# A nanobody against a DUF1330 domain protein

The target was the DUF1330 domain-containing protein of Rhizorhabdus argentea.

Target sequence: MSIYVVSVLDKQDPETYMEYSRRARLPLAEVGGEIVVSSDAPVFLEGGEEANRLVILRFNDEEAFDRWWNSETYQNAIPFRHRSAKTFFVAKVPGFEG

Starting nanobody, numbered sequentially along the chain: QVQLVESGGGLAKPGGSLRLSCVATGTILRILYMGWYRQAPGKDRELVAEINDGGNTFYADSVKGRFTISRDDAKNAVYLQMSDLKSEDTAVYYCNIFARVRRPRSSRFAEYWGQGTRVTVSS

The two are predicted to dock like this:
């Protein structure tokens, strides 16, 4: 069962946020994670008016998500996101089975 | 398959300028990040500059104000304009992209590297 991660953020310090992204993309690739959406200009049809970034990731299964989320590299990247952006949420969502 | 071809390296005098170019070829669907790394003799490879698909840039402290990174998505190209060159800038410069390419079974983002172009700054 695929796992999706949806992140909605207000990016406040773009340079520091790039450090987060740089640190985060390698462990994502290592587990076979896919970037489905990466947008600095989402249009919120309802709610979300203070946010300026939306990311959707896909993992093949919960084990791949767990390896990514719990990796030392990703965990060490999180403080860069926290310093550079207001995180409205990071949500883990199961996908449909085909 | 993806191939990155760097050009524009060479010999420069201190205070001079060079413009590095890197063109990515292949069945590229999207490039999120493009960048330049360098490796001087006896040293580790280090990030010089990076640009994302929204135009945000990062520069190493040692090159801020002297180097400018830019990208041309129509050509799948990234450039490094190097000005006020110093002997410390002598290195092999490597192009790097984080991109999704079309493949028969799966298309995922991955890192791709060029072969490098040599820059030598000496009097």
């Amino acid at each position: 069962m695929s796992i999706y991660v949806v992140s909605v953020l207000d990016k406040q310090d773009p340079e520091t946020y790039m450090e987060y992204s740089r640190r985060a993309r390698l462990p994502l690739a290592e587990v076979g994670g896919e970037i489905v959406v990466s947008s600095d200009a989402p249009v919120f049809l309802e709610g979300g008016e203070e946010a300026n970034r939306l990311v959707i990731l896909r993992f093949n299964d919960e084990e791949a998500f767990d390896r990514w989320w719990n990796s030392e590299t990703y965990q060490n990247a999180i403080p860069f996101r926290h310093r550079s952006a207001k995180t409205f949420f990071v949500a883990k969502v199961p996908g449909f089975e085909g | 398959q993806v191939q990155l071809v760097e050009s524009g390296g060479g010999l420069a005098k201190p205070g001079g300028s060079l413009r590095l170019s890197c063109v990515a070829t292949g069945t590229i669907l999207r490039i999120l990040y493009m960048g330049w790394y360098r490796q001087a003799p006896g040293k580790d490879r280090e990030l010089v500059a990076e640009i994302n698909d929204g135009g945000n840039t990062f520069y190493a402290d040692s090159v801020k104000g002297r180097f400018t990174i830019s990208r041309d998505d129509a050509k799948n190209a990234v450039y490094l304009q190097m000005s006020d060159l110093k002997s410390e800038d002598t290195a092999v410069y490597y192009c790097n992209i984080f991109a999704r390419v079309r493949r028969p079974r799966s298309s995922r983002f991955a890192e791709y590297w060029g072969q490098g172009t040599r820059v030598t700054v000496s009097s």

Every structure and outcome here was computed, so better and worse refer to predictions, never to measured affinities.

## The target's helical face

In round 1, the binder was changed by F58N and A110H, and predicted binding was severely impaired. Phe58, in CDR2, had rested against the target's Glu15, Met18 and Arg22, while Ala110 in CDR3 had no steady partner. The variant could not be placed confidently. A small polar amide may cover that surface poorly, though the histidine could also have contributed.

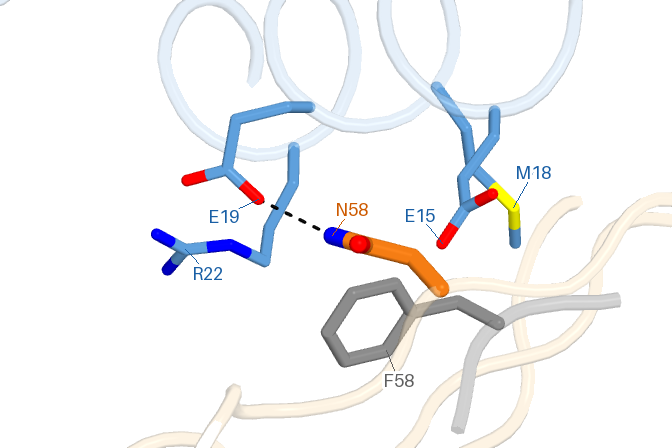
F58N near target Glu15, Met18, Glu19 and Arg22, with the old side chain gray, the new one orange and target residues blue. The close-ups each come from a single predicted structure, whose polar contacts are dashed; the discussion ignores those that don't recur across predictions.

Round 2 tried F58E with R108K. Relative to the parent, still the starting design, predicted affinity was lowered, and no reliable pose emerged. Glutamate near the target's Glu15 would risk repulsion, while the lysine replaced a CDR3 arginine that had hydrogen-bonded to the backbone of target Gly32.

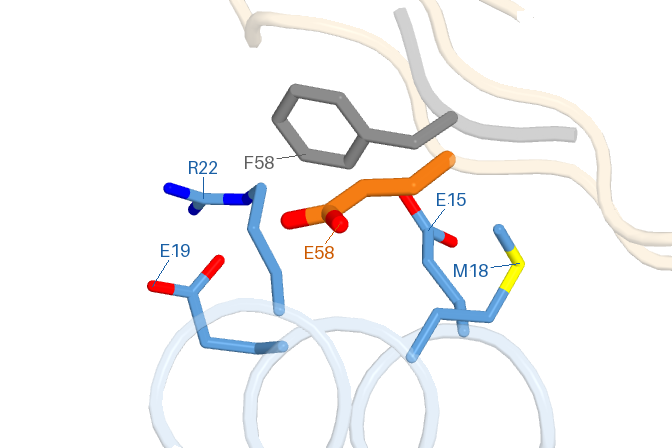
F58E beside target Glu15, Met18, Glu19 and Arg22.

In round 3, the E50M and R108I variant's computed affinity decreased sharply. Glu50 in CDR2 had lain against target Met18 and formed salt bridges with Arg22 and Arg25. Methionine cannot pair with those charges, a plausible cost, but the binding mode became uncertain and two positions had changed.

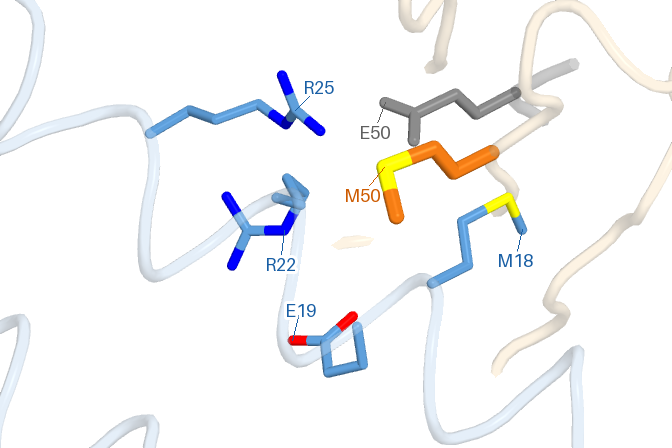
E50M among target Met18, Glu19, Arg22 and Arg25.

Round 4's variant, Y33L with N52R, was predicted to be strongly affinity-lowering. Tyr33 in CDR1 had hydrogen-bonded to target Ser21 and leaned on Arg25; Asn52 in CDR2 had only grazed Met18. Losing the ring or fitting in a long cation might each explain why no convincing complex formed.

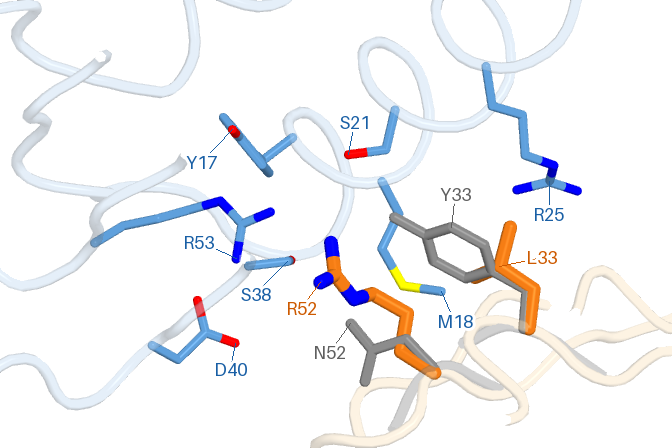
Y33L and N52R laid onto the parent's pose, with target Met18, Ser21, Arg25 and Asp40.

## CDR3 and the stretch around Glu34

With F98L and R108K in place in round 5, the binder appeared to underperform the parent. Phe98 had packed against target Arg25 and Ile35, which leucine scarcely reached, suggesting that this site needs bulk. Lys108 traded the arginine's Gly32 contacts for contact with Glu34. The binder's Tyr33 picked up target Met18, evidently without compensating.

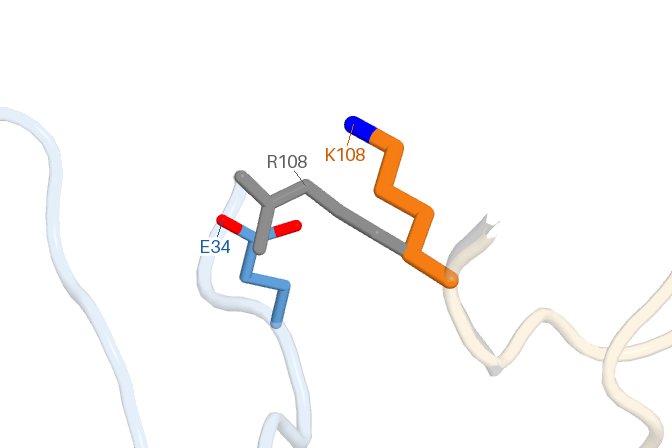
R108K beside target Glu34, with the old binder laid onto the new pose.

Round 6 changed the binder by R108L alone, with no net effect on predicted binding, and the parent was kept. Leucine gave up the hydrogen bond but lay against target Gly32 and Glu34, while the binder's Phe58 lost touch with Arg22. Arginine thus seemed dispensable at 108, which cast more suspicion on the accompanying mutations in earlier rounds.

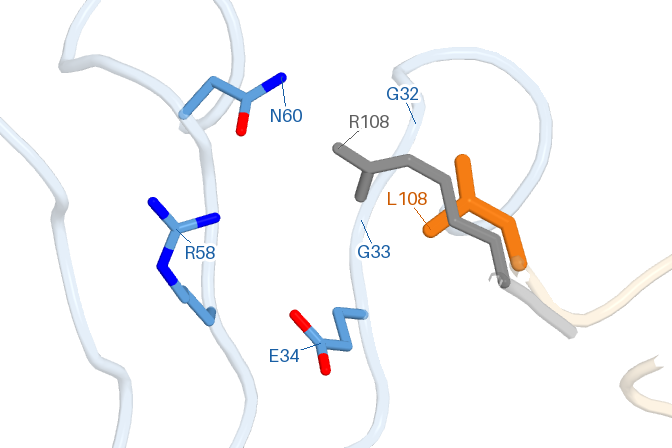
R108L near target Gly32, Gly33 and Glu34.

## Across the three loops

Round 7 combined Y33M and F58D. Modelled affinity fell far below the parent's, with no dependable pose. The rings facing target Arg25 and Met18 were both gone, and aspartate would put another negative charge near Glu15. Either change could have been responsible.

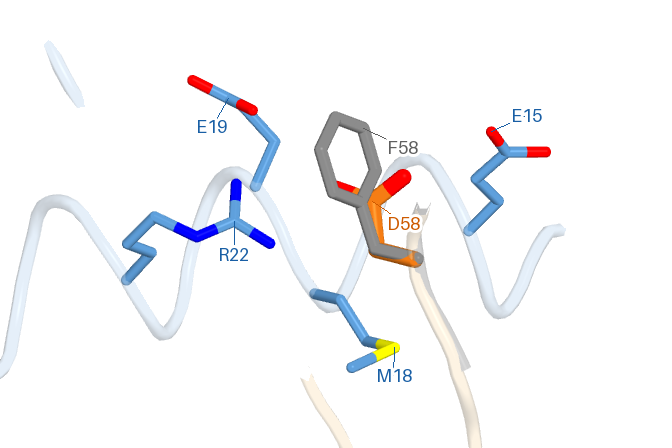
F58D laid onto the parent's pose, by target Glu15, Met18, Glu19 and Arg22.

In round 8, the N96D and R108F variant's predicted affinity dropped steeply. Asn96 in CDR3 had only brushed target Arg25, and phenylalanine replaced the arginine at Gly32. An acid near Arg25 might sound attractive, but the variant had no trustworthy pose, and the old contacts do not explain so large a loss.

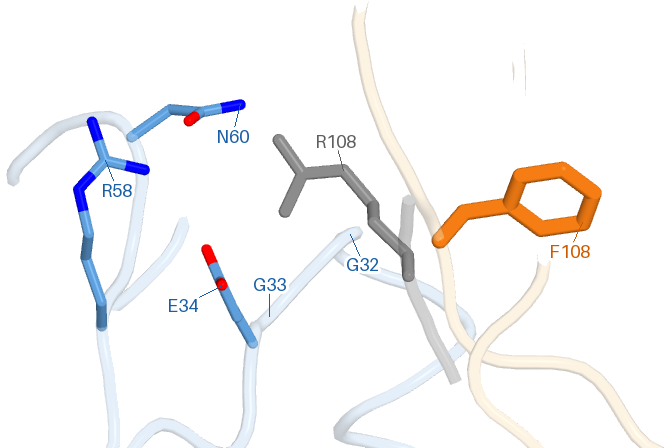
R108F against target Gly32, Gly33 and Glu34.

Round 9's variant, L32Y with E111A, was computed to be heavily affinity-lowering. Leu32 in CDR1 had packed against target Ile35, and Glu111 in CDR3 had made glancing contact with Leu26. With the docking uncertain, the cost of a larger side chain at 32 could not be separated from that of removing the acid.

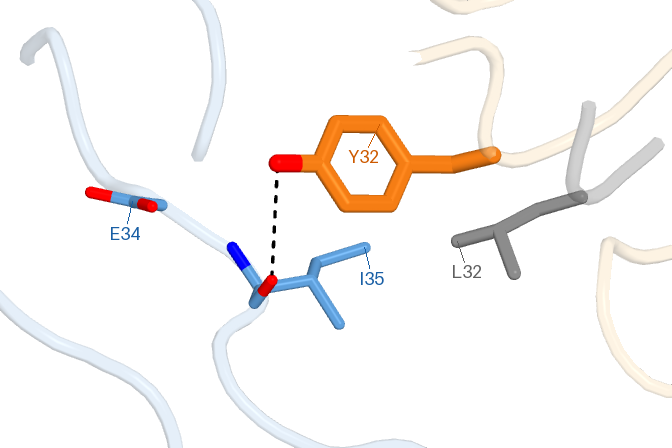
L32Y next to target Glu34 and Ile35.

With E50L and S107T in round 10, the binder was predicted to trail the parent badly and found no well-defined pose. Ser107 in CDR3 had hardly met target Glu34, and threonine is a conservative substitute. The likelier cause was again the loss of Glu50's charge beside the target's arginines.

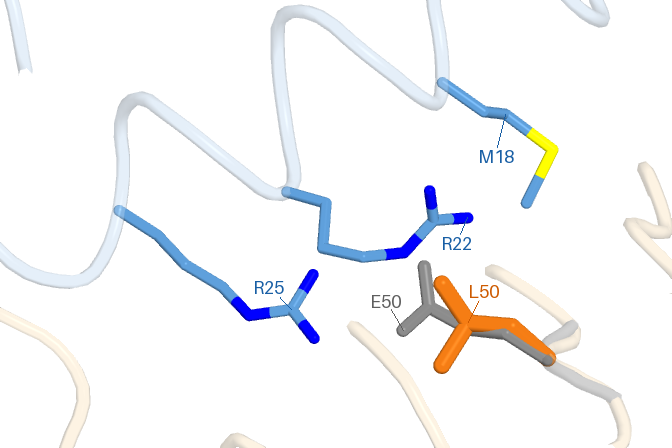
E50L laid onto the parent's pose, with target Met18, Arg22 and Arg25.

Round 11 changed the binder by L32Y and N52E, and predicted binding was impaired. Tyr32 kept the packing on target Ile35 and added a hydrogen bond to its backbone, so tyrosine could be accommodated. Glu52 settled against Met18 but came close to the target's Asp40, a possible source of repulsion. Elsewhere, the binder's Asn56 gained a hydrogen bond to Asp40, and its Phe58 lost Arg22.

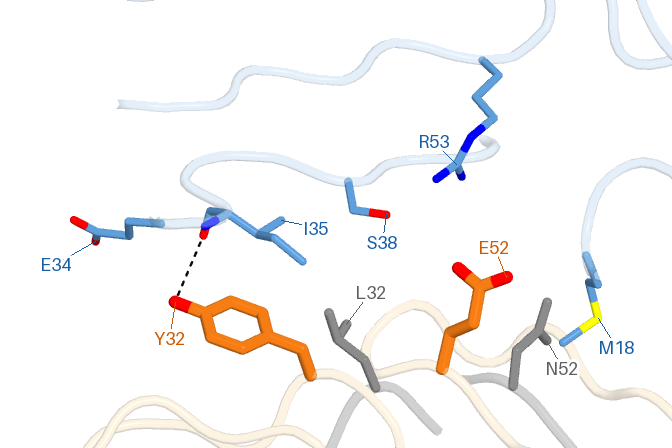
N52E and L32Y with target Met18, Glu34, Ile35 and Ser38.

## The surfaces around Met18 and Ile35

Round 12 tested F58L alone. Predicted affinity was raised, and this variant became the parent. Leucine kept the contacts with target Glu15 and Met18 and exchanged Arg22 for Glu19. The binder's Asn52 now packed against Met18, while Glu50 lost its salt bridge to Arg22. Alongside the polar substitutions, this suggested that position 58 wants a hydrophobic side chain but needs no ring.

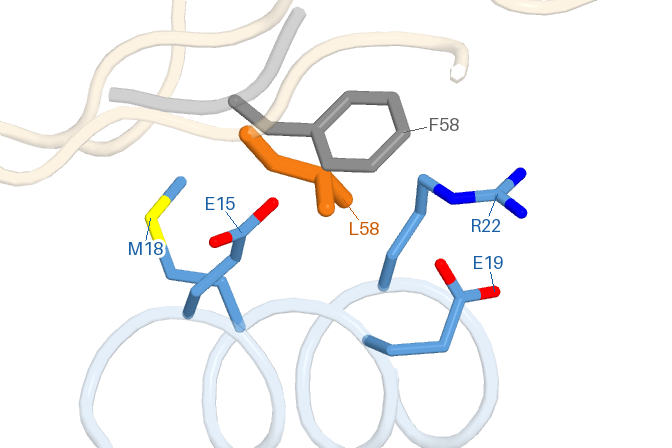
F58L against target Glu15, Met18, Glu19 and Arg22.

In round 13, the L32D and I51V variant's computed affinity fell far below the new parent's. Leu32 and CDR2's Ile51 had only lightly touched target Ile35 and Met18, respectively, yet the pose became unreliable. A carboxylate beside nonpolar Ile35 may be costly, though trimming Ile51 could also have unsettled its loop.

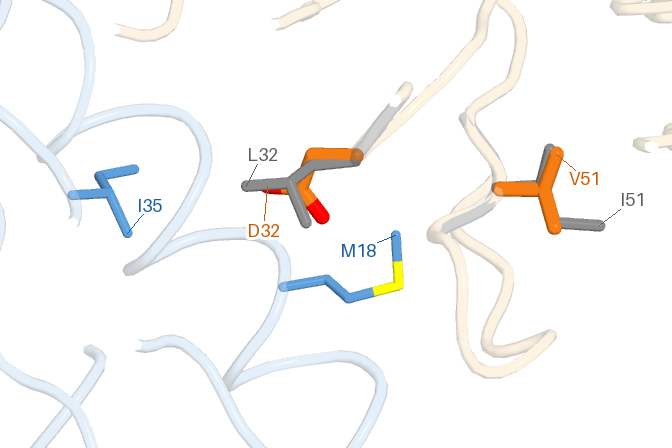
L32D and I51V laid onto the parent's pose, with target Met18 and Ile35.

## The rim, from Glu34 to Asp40

Round 14's variant, G54Q with A110G, was predicted to be affinity-enhancing and was carried forward. Gly54 in CDR2 had no steady partner, whereas glutamine reached target Asp40, extending the interface without adding a like charge. Position 110 made no lasting contact before or after, but glycine could have altered CDR3's shape, so the credit remained shared.

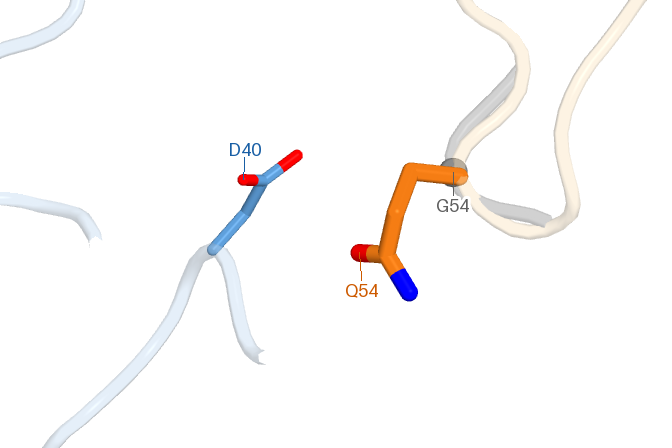
G54Q beside target Asp40.

With S106G and F109W added in round 15, the binder was expected to outbind the parent, and replaced it. In CDR3, Phe109 had packed against target Ile35, and the broader tryptophan covered Glu34 as well. Position 106 stayed clear of the target. The binder's Gln54 gained a hydrogen bond to the Ser38 backbone, while Arg108 lost its bond to Gly32. The larger ring plausibly helped, although it was never tested alone.

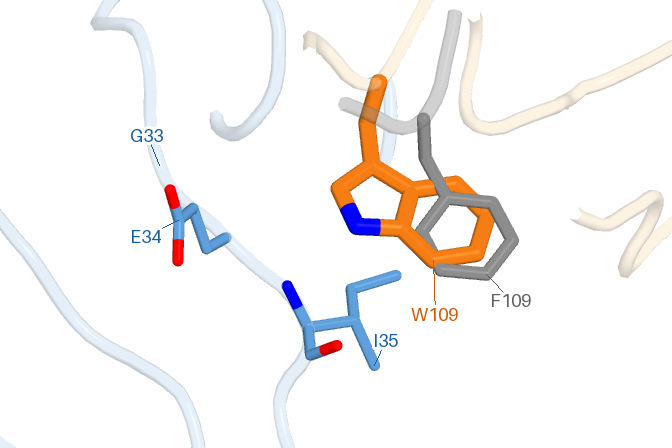
F109W with target Gly33, Glu34 and Ile35.

Round 16 changed the binder by N56D, with no net effect on predicted binding, so the parent stayed. Asn56 in CDR2 had lain against target Met18; aspartate instead touched Pro14 and formed a salt bridge with Lys11. It also sat near the target's Asp40, and the binder's Gln54 lost its hydrogen bonds to the backbone of Ser38 and Asp40. Gains and losses apparently cancelled.

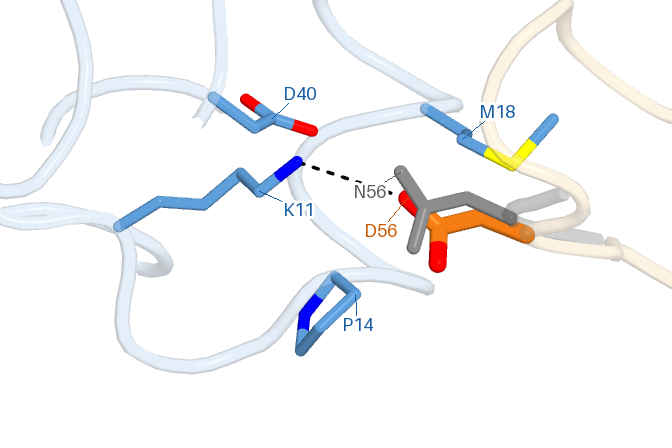
N56D among target Lys11, Pro14, Met18 and Asp40.

## The whole interface

The best design came from round 15 and carried G54Q, F58L, S106G, F109W and A110G. It was predicted to bind far better than the start, with a confidently modelled interface.

Final sequence: QVQLVESGGGLAKPGGSLRLSCVATGTILRILYMGWYRQAPGKDRELVAEINDQGNTLYADSVKGRFTISRDDAKNAVYLQMSDLKSEDTAVYYCNIFARVRRPRGSRWGEYWGQGTRVTVSS

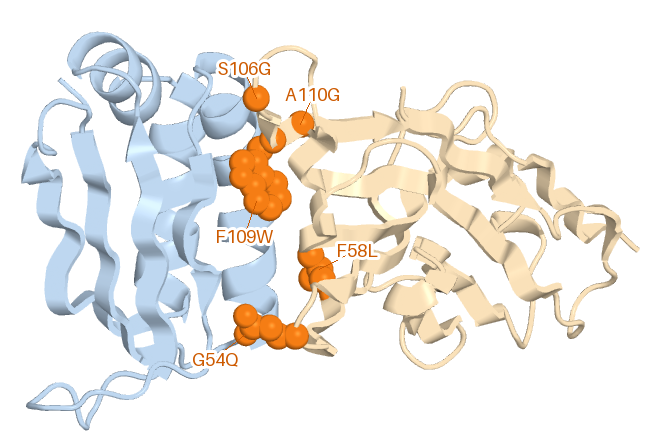
The final complex, with the target pale blue, the binder pale orange and side chains that differ from the start as orange spheres.

On the target's helical face, the predictions favored a hydrophobic residue at binder position 58, preferably leucine, against Glu15, Met18 and Glu19. They also favored keeping Glu50 paired with target Arg25, and the rings of Tyr33 and Phe98 packed against that same arginine, though those three positions were only tested in combinations. In the framework, the binder's Leu47 met Arg22 and its Lys64 paired with Glu15; neither was varied.

Around the target's Glu34 and Ile35, the favored arrangement was a large aromatic at binder position 109 with leucine at 32, while 108 accepted arginine or leucine. Near target Ser38 and Asp40, it was a neutral glutamine at 54 that could hydrogen-bond to the backbone.

The changes to avoid, judging from paired mutations, were polar or acidic residues at 58, uncharged hydrophobes at 50, smaller side chains at 33 or 98, aspartate at 32, and either charge at 52. Acids placed near the target's Asp40 brought no predicted gain, even when they made a new salt bridge.